Q: The target is an Lrp/AsnC family transcriptional regulator from a Candidatus Bathyarchaeota archaeon.

Target sequence: MALLKAYLLIVCEVGSERDIEEEIRKVENVTNVDVVYGEYDIIVTVEVNDIKQLDSVVTQIRRIKGVLRTMTLLCD

Starting nanobody, numbered sequentially: QVQLVESGGGLVQAGGSLTLSCVASGRTFSYLSMGWFRQAPGKEREFVAAISRSGGSTNYADSVKGRFTISRDDAKNTVYLQMNSLKPEETAVYYCAAFFGGELDADEGFVEYWGQGTQVTVSS

This is the structural model for those sequences.
Amino acid sequence: MALLKAYLLIVCEVGSERDIEEEIRKVENVTNVDVVYGEYDIIVTVEVNDIKQLDSVVTQIRRIKGVLRTMTLLCD
Amino acid sequence: QVQLVESGGGLVQAGGSLTLSCVASGRTFSYLSMGWFRQAPGKEREFVAAISRSGGSTNYADSVKGRFTISRDDAKNTVYLQMNSLKPEETAVYYCAAFFGGELDADEGFVEYWGQGTQVTVSS
């Protein structure tokens, strides 16, 4: 059972959205990935047991080539 | 929401010292890595320093290494930048930054919360 849930809002290099989506789906504790229209390009759902696991997910996603910005929304 | 408020800026002579403070509001300070960026007139904002959520790791721009020290006090929800041996080229607006994540990289695209900035002026 996950104790923490977060959404990550991702901005990507133009044209890279599907490749980045594929890489994000490989990251442990990512439970959903949607490529979207709007100010952001990808919305990621993350479910983890503690903040250290969230840090790991955020770090892995930021290391994917073409990820330009991330915004973390931690659920209360 | 996280709000970041910087203080401690001002006018200082070259070779002098200043301490900047950044107070964070909200309940998430202990989850956040913190950092400082600066922007000189006519230049792009650049990374200065960052400190991990736990305070166990730090990262510094090469230009400030050995002269600047970042630290944090979780009881006061405050991050500090001690600046020693200041040079005129370090005149800039200094911005407090906060972000989730354990890596202290210099990419401002990963900053999630910004302060309004505090002016530091180093006279020759």
């Amino acid at each position: 059972m996950a104790l923490l849930k977060a959404y990550l809002l991702i901005v990507c290099e133009v044209g890279s959205e599907r490749d980045i989506e594929e890489e994000i789906r490989k990251v442990e504790n990512v439970t959903n990935v949607d490529v979207v229209y709007g100010e952001y390009d990808i919305i990621v759902t993350v479910e983890v047991n503690d903040i250290k696991q969230l840090d790991s997910v955020v770090t892995q996603i930021r290391r994917i080539k073409g990820v330009l910005r991330t915004m973390t929304l931690l659920c209360d | 929401q996280v709000q970041l408020v910087e203080s401690g800026g001002g006018l200082v002579q070259a070779g002098g010292s200043l301490t900047l403070s950044c107070v964070a509001s909200g309940r998430t300070f202990s989850y956040l890595s913190m950092g400082w960026f600066r922007q000189a007139p006519g230049k792009e904002r650049e990374f200065v320093a960052a400190i991990s959520r736990s305070g166990g790791s730090t990262n510094y721009a090469d230009s400030v290494k050995g002269r600047f020290t970042i630290s944090r006090d979780d009881a006061k929800n405050t991050v500090y930048l001690q600046m020693n041996s200041l040079k005129p080229e370090e005149t800039a607006v200094y911005y407090c930054a906060a972000f989730f994540g354990g890596e202290l990289d210099a990419d401002e695209g990963f900053v999630e919360y910004w302060g309004q900035g505090t002016q530091v002026t180093v006279s020759s």

A: Every structure and effect here comes from computed predictions, not measurements.

Q: What do the nanobody mutations Y31I, G101I and F110L together do to binding?

A: Predicted binding falls sharply. In the parent, Tyr31 rests on the target's Ile51 and Leu74, Gly101's backbone hydrogen-bonds to Asp55, and Phe110 lies against Arg62, Arg69 and Thr70. The mutant has no reliable placement, so the cause is unresolved.

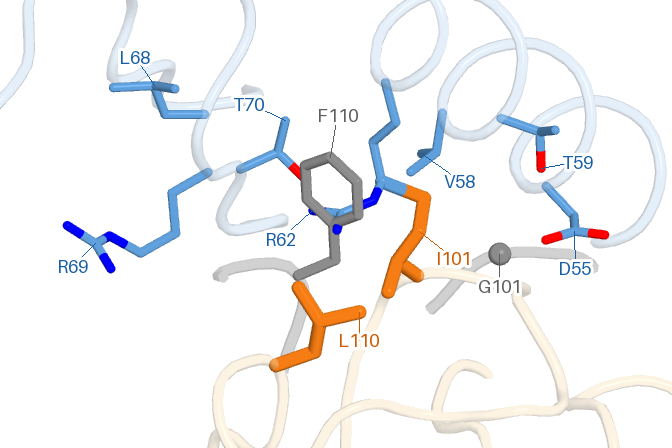
F110L and G101I near target Asp55, Arg62 and Arg69, with old side chains gray, new ones orange and target residues blue. Here and below, any dashes link polar atoms that lie close in one sampled model; the description keeps to bonds found in a majority of the models.

Q: Would R53K, G102N and F110Y tighten or loosen the grip?

A: Neither, by prediction, so the parent stays. Lys53 preserves the positive charge and the salt bridge to target Asp55, while Asn102 remains peripheral. Tyr110 loses packing on target Arg69 and Thr70, but the binder's Tyr113 gains contacts with Met71 and Thr72, perhaps compensating.

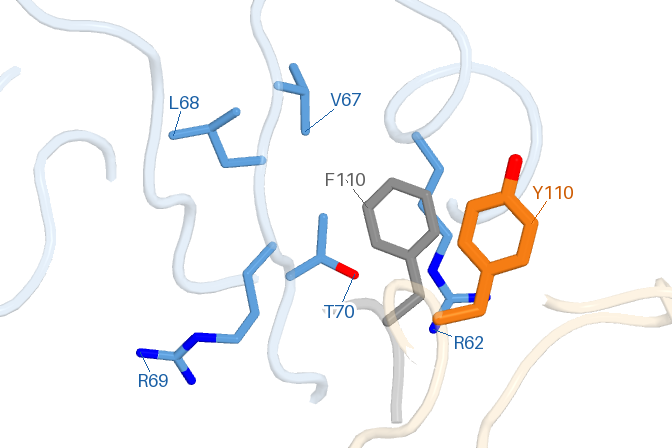
F110Y beside target Arg62, Arg69 and Thr70.

Q: How does E112D, in CDR3, compare with the parent?

A: It is predicted to bind far more tightly and becomes the parent. Asp112 keeps the salt bridge to target Arg62 and the hydrogen bond to Thr72's backbone, giving up Met71 packing and the bond to Thr72's side chain. The binder's Gly109 gains a backbone-to-backbone hydrogen bond with Thr70, suggesting that the shorter acid lets the loop settle against the target's strand.

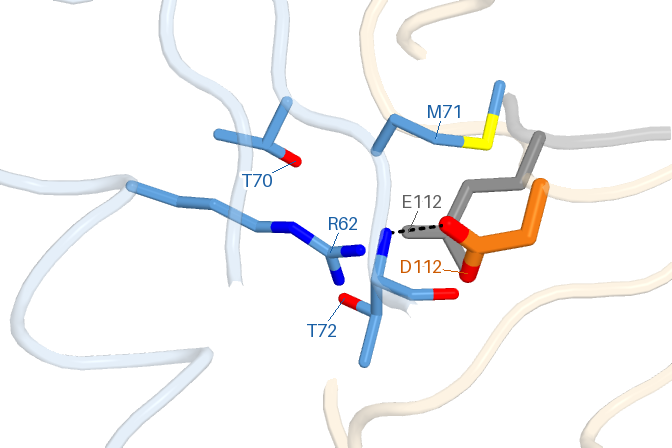
E112D with target Arg62, Thr70, Met71 and Thr72.

Q: Before I order L32Y, does it hurt binding?

A: Yes, predicted binding suffers. Neither side chain at this CDR1 position touches the target consistently, so contacts do not explain the loss.

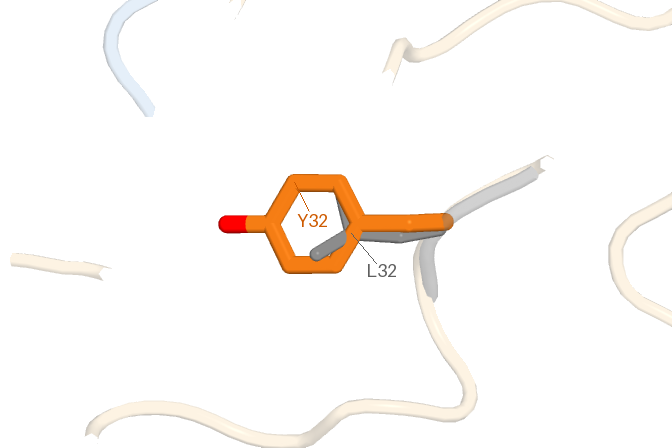
L32Y, with no target residue close enough to show.

Q: Does binding survive E103V, G109N and F110S intact?

A: No, it weakens greatly in the model. Uncharged Val103 loses the salt bridge to target Arg63, and little Ser110 no longer covers Arg69 and Thr70. Asn109 keeps its backbone bond and adds packing on Arg69, apparently too little to compensate.

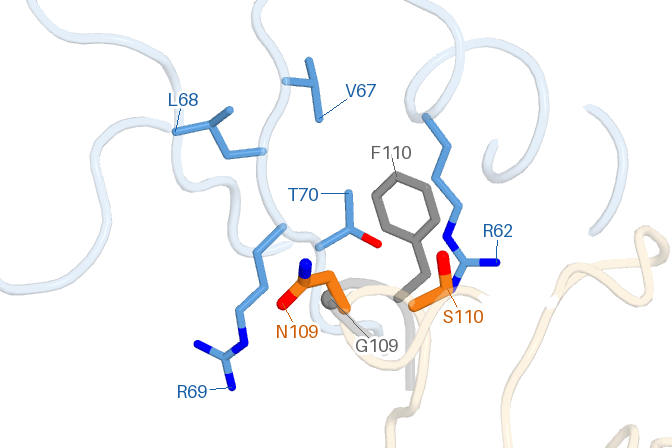
F110S and G109N near target Arg62, Arg69 and Thr70.

Q: Is the design with Y31N, F100N and E103K a weaker or stronger partner?

A: Much weaker, the prediction suggests, with no dependable binding position. It removes rings that cover the target's Ile51, Thr72 and Leu74, and reverses the charge facing Arg63. Any of these could contribute.

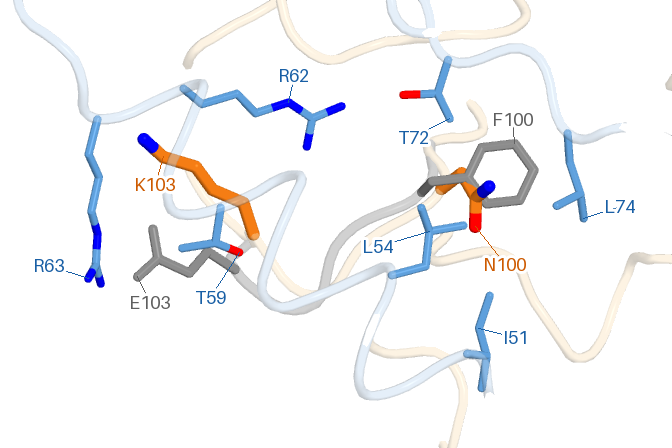
F100N and E103K overlaid on the parent's pose, near target Arg63, Thr72 and Leu74.

Q: What is the consequence of S33A, F100Y and E103D?

A: Predicted binding improves, and all three carry forward. Tyr100 keeps the ring's contacts with target Thr72 and Leu74 and also reaches the hydrophobic Ile51 and Leu54. Asp103 leaves Thr59 but still pairs with Arg63, while the binder's Gly102 gains a backbone hydrogen bond to Thr59. Ala33 makes no lasting contact. The gain cannot be assigned to one mutation.

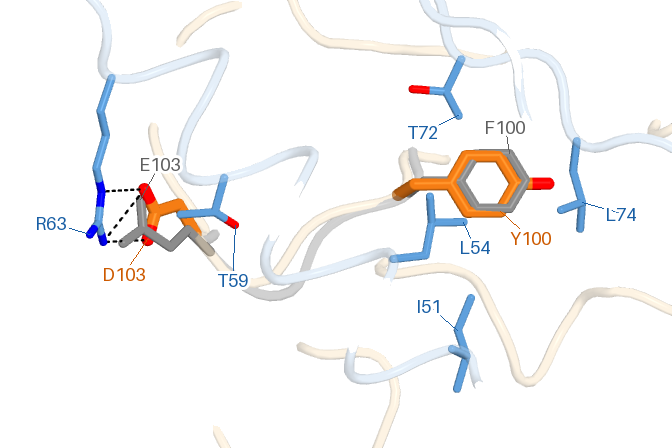
F100Y and E103D with target Ile51, Leu54, Arg63 and Leu74.

Q: Would D112T tighten or loosen the grip?

A: It is expected to loosen it greatly. Neutral threonine loses the salt bridge to target Arg62 and the hydrogen bond to Thr72's backbone, merely grazing Met71 and Thr72. A small polar group seems a poor substitute for the carboxylate.

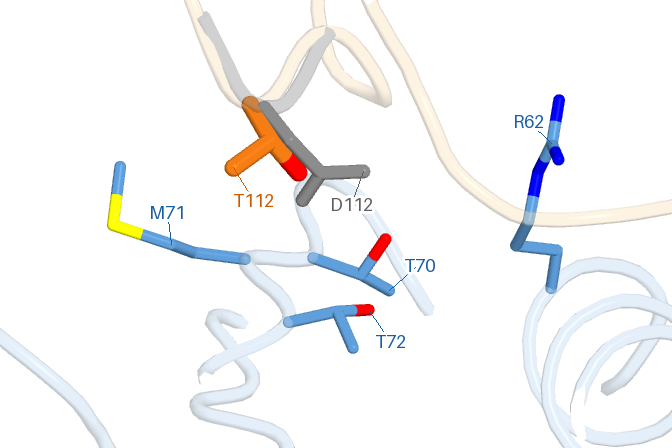
D112T beside target Arg62, Met71 and Thr72.

Q: How does G56D bind relative to the parent?

A: About equally in the model, so it is not adopted. This CDR2 position has no persistent target contact as either glycine or aspartate.

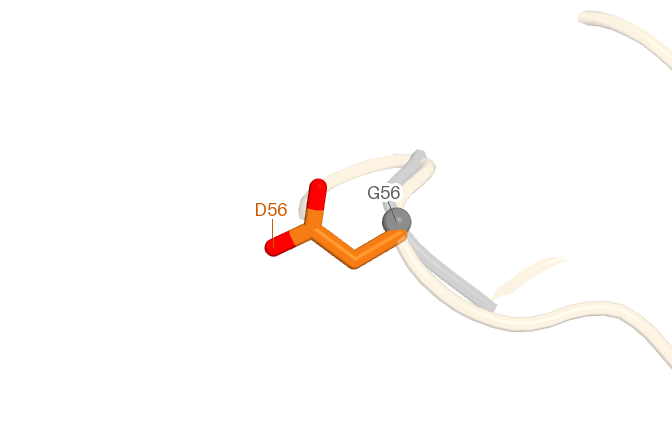
G56D, with no target residue near enough to draw.

Q: Would ordering T28V, R53S and F110Y cost me any binding?

A: Yes, predicted binding drops. Ser53 loses arginine's salt bridge to target Asp55 and its packing on Ile51. That is the likeliest cause, since Val28 only brushes Leu74, as threonine does, and Tyr110 keeps its packing while adding a hydrogen bond to Arg62's backbone.

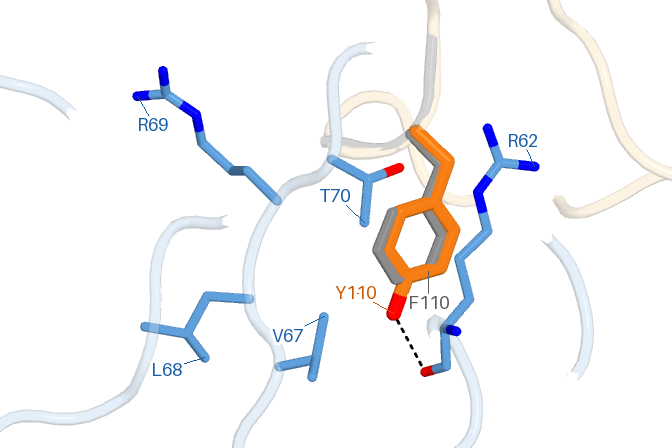
F110Y against target Arg62, Arg69 and Thr70.

Q: Does binding hold up with Y100D, G109S and V111M?

A: No, it is predicted to weaken greatly, and the binder shifts. Asp100 hydrogen-bonds along the target's Thr70 to Thr72 but abandons Ile51, Leu54 and Leu74. Ser109 loses the backbone bond to Thr70, Met111 loses valine's faint contacts, and Gly101 lets go of Asp55. New polar contacts, including one from binder Asp105 to Arg63, apparently cannot make up for this.

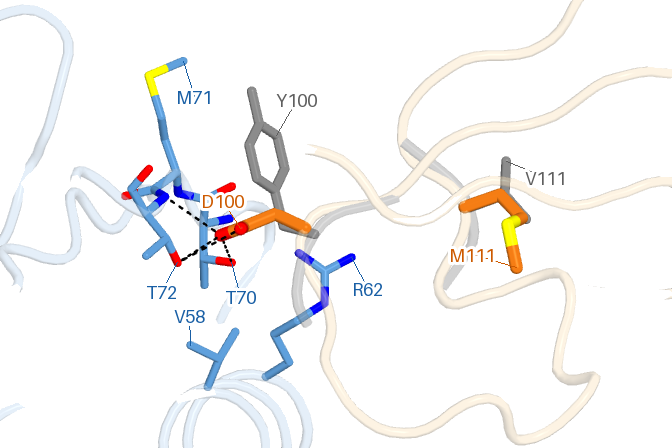
Y100D and V111M near target Thr70, Met71 and Thr72, with the parent overlaid on the new pose.

Q: Do D103K, D107H and F110Q make a weaker or stronger partner?

A: A far weaker one, by prediction. Lys103 puts a positive charge beside target Arg63, replacing a salt bridge with likely repulsion. Gln110 stays on Arg62 but loses the ring's packing on Arg69 and Thr70. His107, previously out of contact as aspartate, just skims Leu68.

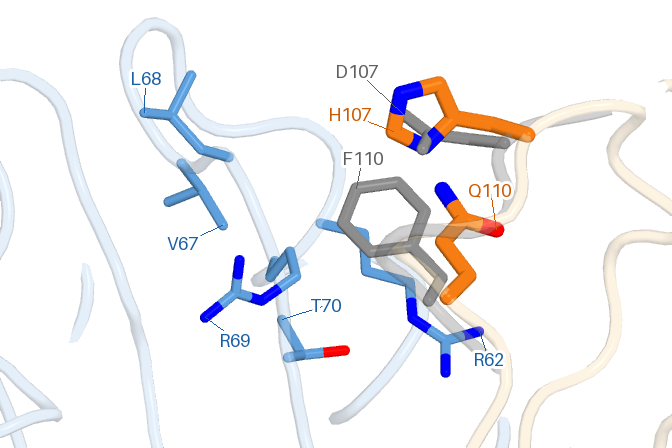
F110Q and D107H near target Arg62, Leu68 and Arg69.

Q: What is the combined effect of T28W, Y31F and Y100S?

A: Computed binding is greatly reduced, with no convincing placement. Serine removes the ring spanning target Ile51, Leu54, Thr72 and Leu74, a plausible cause. However, the added bulk at binder position 28 and the hydroxyl lost at 31, both near Leu74, could also matter.

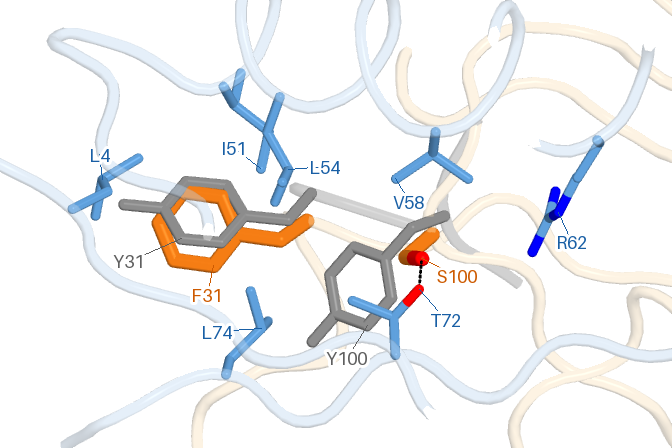
Y100S and Y31F near target Ile51, Leu54, Thr72 and Leu74.

Q: Would G101I alone tighten or loosen the grip?

A: Loosen it considerably, the model says. Ile101 packs on target Val58 and Arg62 but loses the backbone bond to Asp55. The neighboring Tyr100 also loses Ile51, Leu54 and its bond to Arg62. Glycine probably lets the loop lie closer to the helix than a branched side chain can.

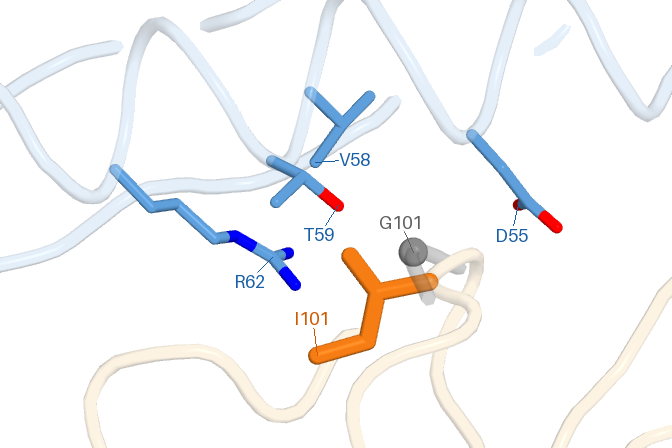
G101I beside target Asp55, Val58 and Arg62.

Q: How does the design with G56D, G102K and V111I compare?

A: It is predicted to bind more tightly and becomes the parent. Lys102 retains the backbone bond to target Thr59, Ile111 only grazes Thr70 and Met71, as valine does, and Asp56 stays out of contact. The binder's Asp112 gains a hydrogen bond to Thr72's side chain. G56D alone is neutral, hinting at an indirect effect from the other two.

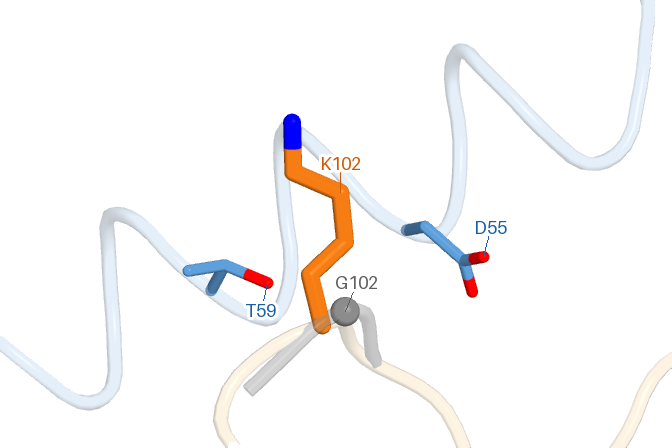
G102K near target Asp55 and Thr59.

Q: Before D112Y goes on my order, does it hurt binding?

A: Yes, severely in the prediction. Tyr112 reaches the target's Leu73 and Leu74 but cannot form the salt bridge to Arg62. The binder shifts, with Tyr31 leaving Ile51 and Tyr100 leaving Leu74, and new contacts elsewhere do not seem to compensate. As with threonine, the missing charge probably matters.

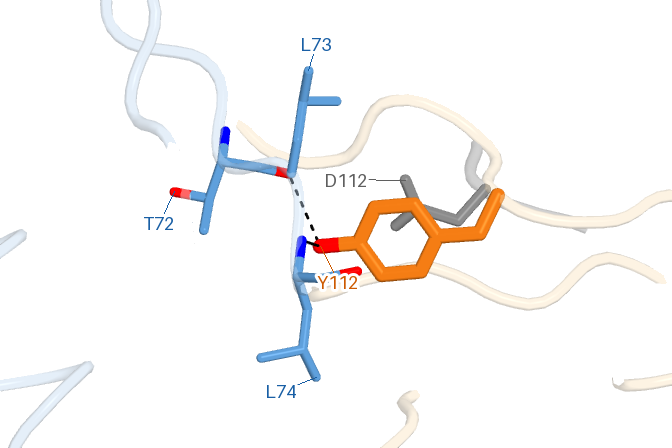
D112Y near target Thr72, Leu73 and Leu74, with the parent overlaid on the new pose.

Q: Does binding survive D103W intact?

A: No, predicted binding weakens sharply. Tryptophan forfeits the salt bridge to target Arg63 and scarcely meets that residue or Thr59. The binder's Asp112 also loses a hydrogen bond to Thr72. Charge appears more useful here than bulk.

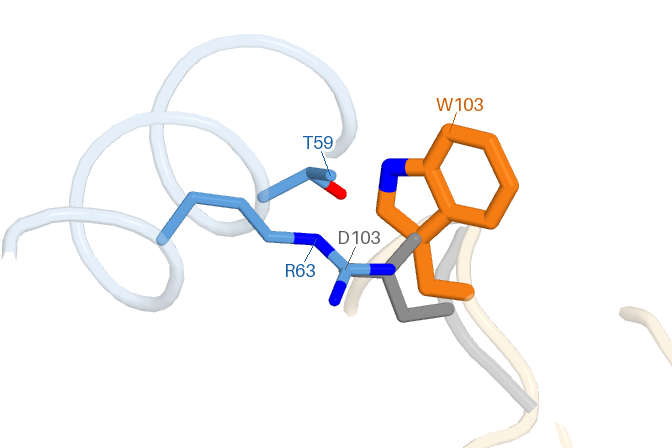
D103W beside target Thr59 and Arg63.

Q: Which design is best overall?

A: The one carrying S33A, G56D, F100Y, G102K, E103D, V111I and E112D. It has a confidently modelled interface and is predicted to bind far better than the starting nanobody.

Its sequence: QVQLVESGGGLVQAGGSLTLSCVASGRTFSYLAMGWFRQAPGKEREFVAAISRSGDSTNYADSVKGRFTISRDDAKNTVYLQMNSLKPEETAVYYCAAFYGKDLDADEGFIDYWGQGTQVTVSS

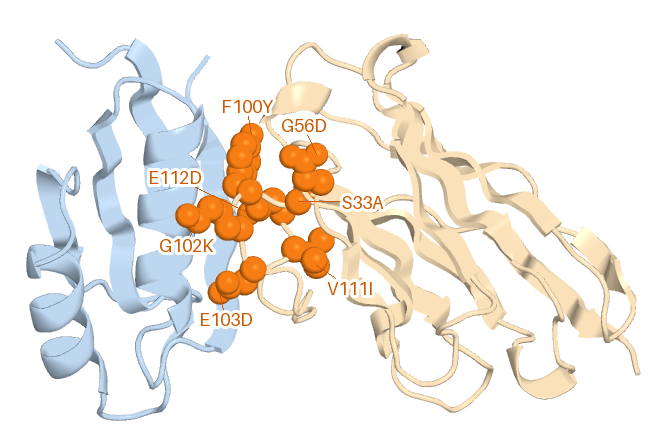
The final complex, with the target pale blue, the binder pale orange and mutated side chains as orange spheres.

Q: What does this target want from a binder?

A: The predictions favor acids facing its two helix arginines: binder Asp112 for Arg62 and Asp103 for Arg63. The clearest gain comes from shortening the acid at 112. They also favor a positive side chain at binder position 53, arginine or apparently lysine, opposite Asp55.

Aromatic rings supply the packing. Binder Tyr31 and Tyr100 cover the hydrophobic patch around target Ile51 and Leu74, and Phe110 lies across Arg62, Arg69 and Thr70, though none is tested alone. Backbone hydrogen bonds from binder positions 101, 102 and 109 anchor CDR3 to Asp55, Thr59 and Thr70, with glycine preferred to isoleucine at 101.

The predictions argue against removing either acid, adding branched bulk at 101, putting tyrosine at 32, or trading the rings for small or polar side chains.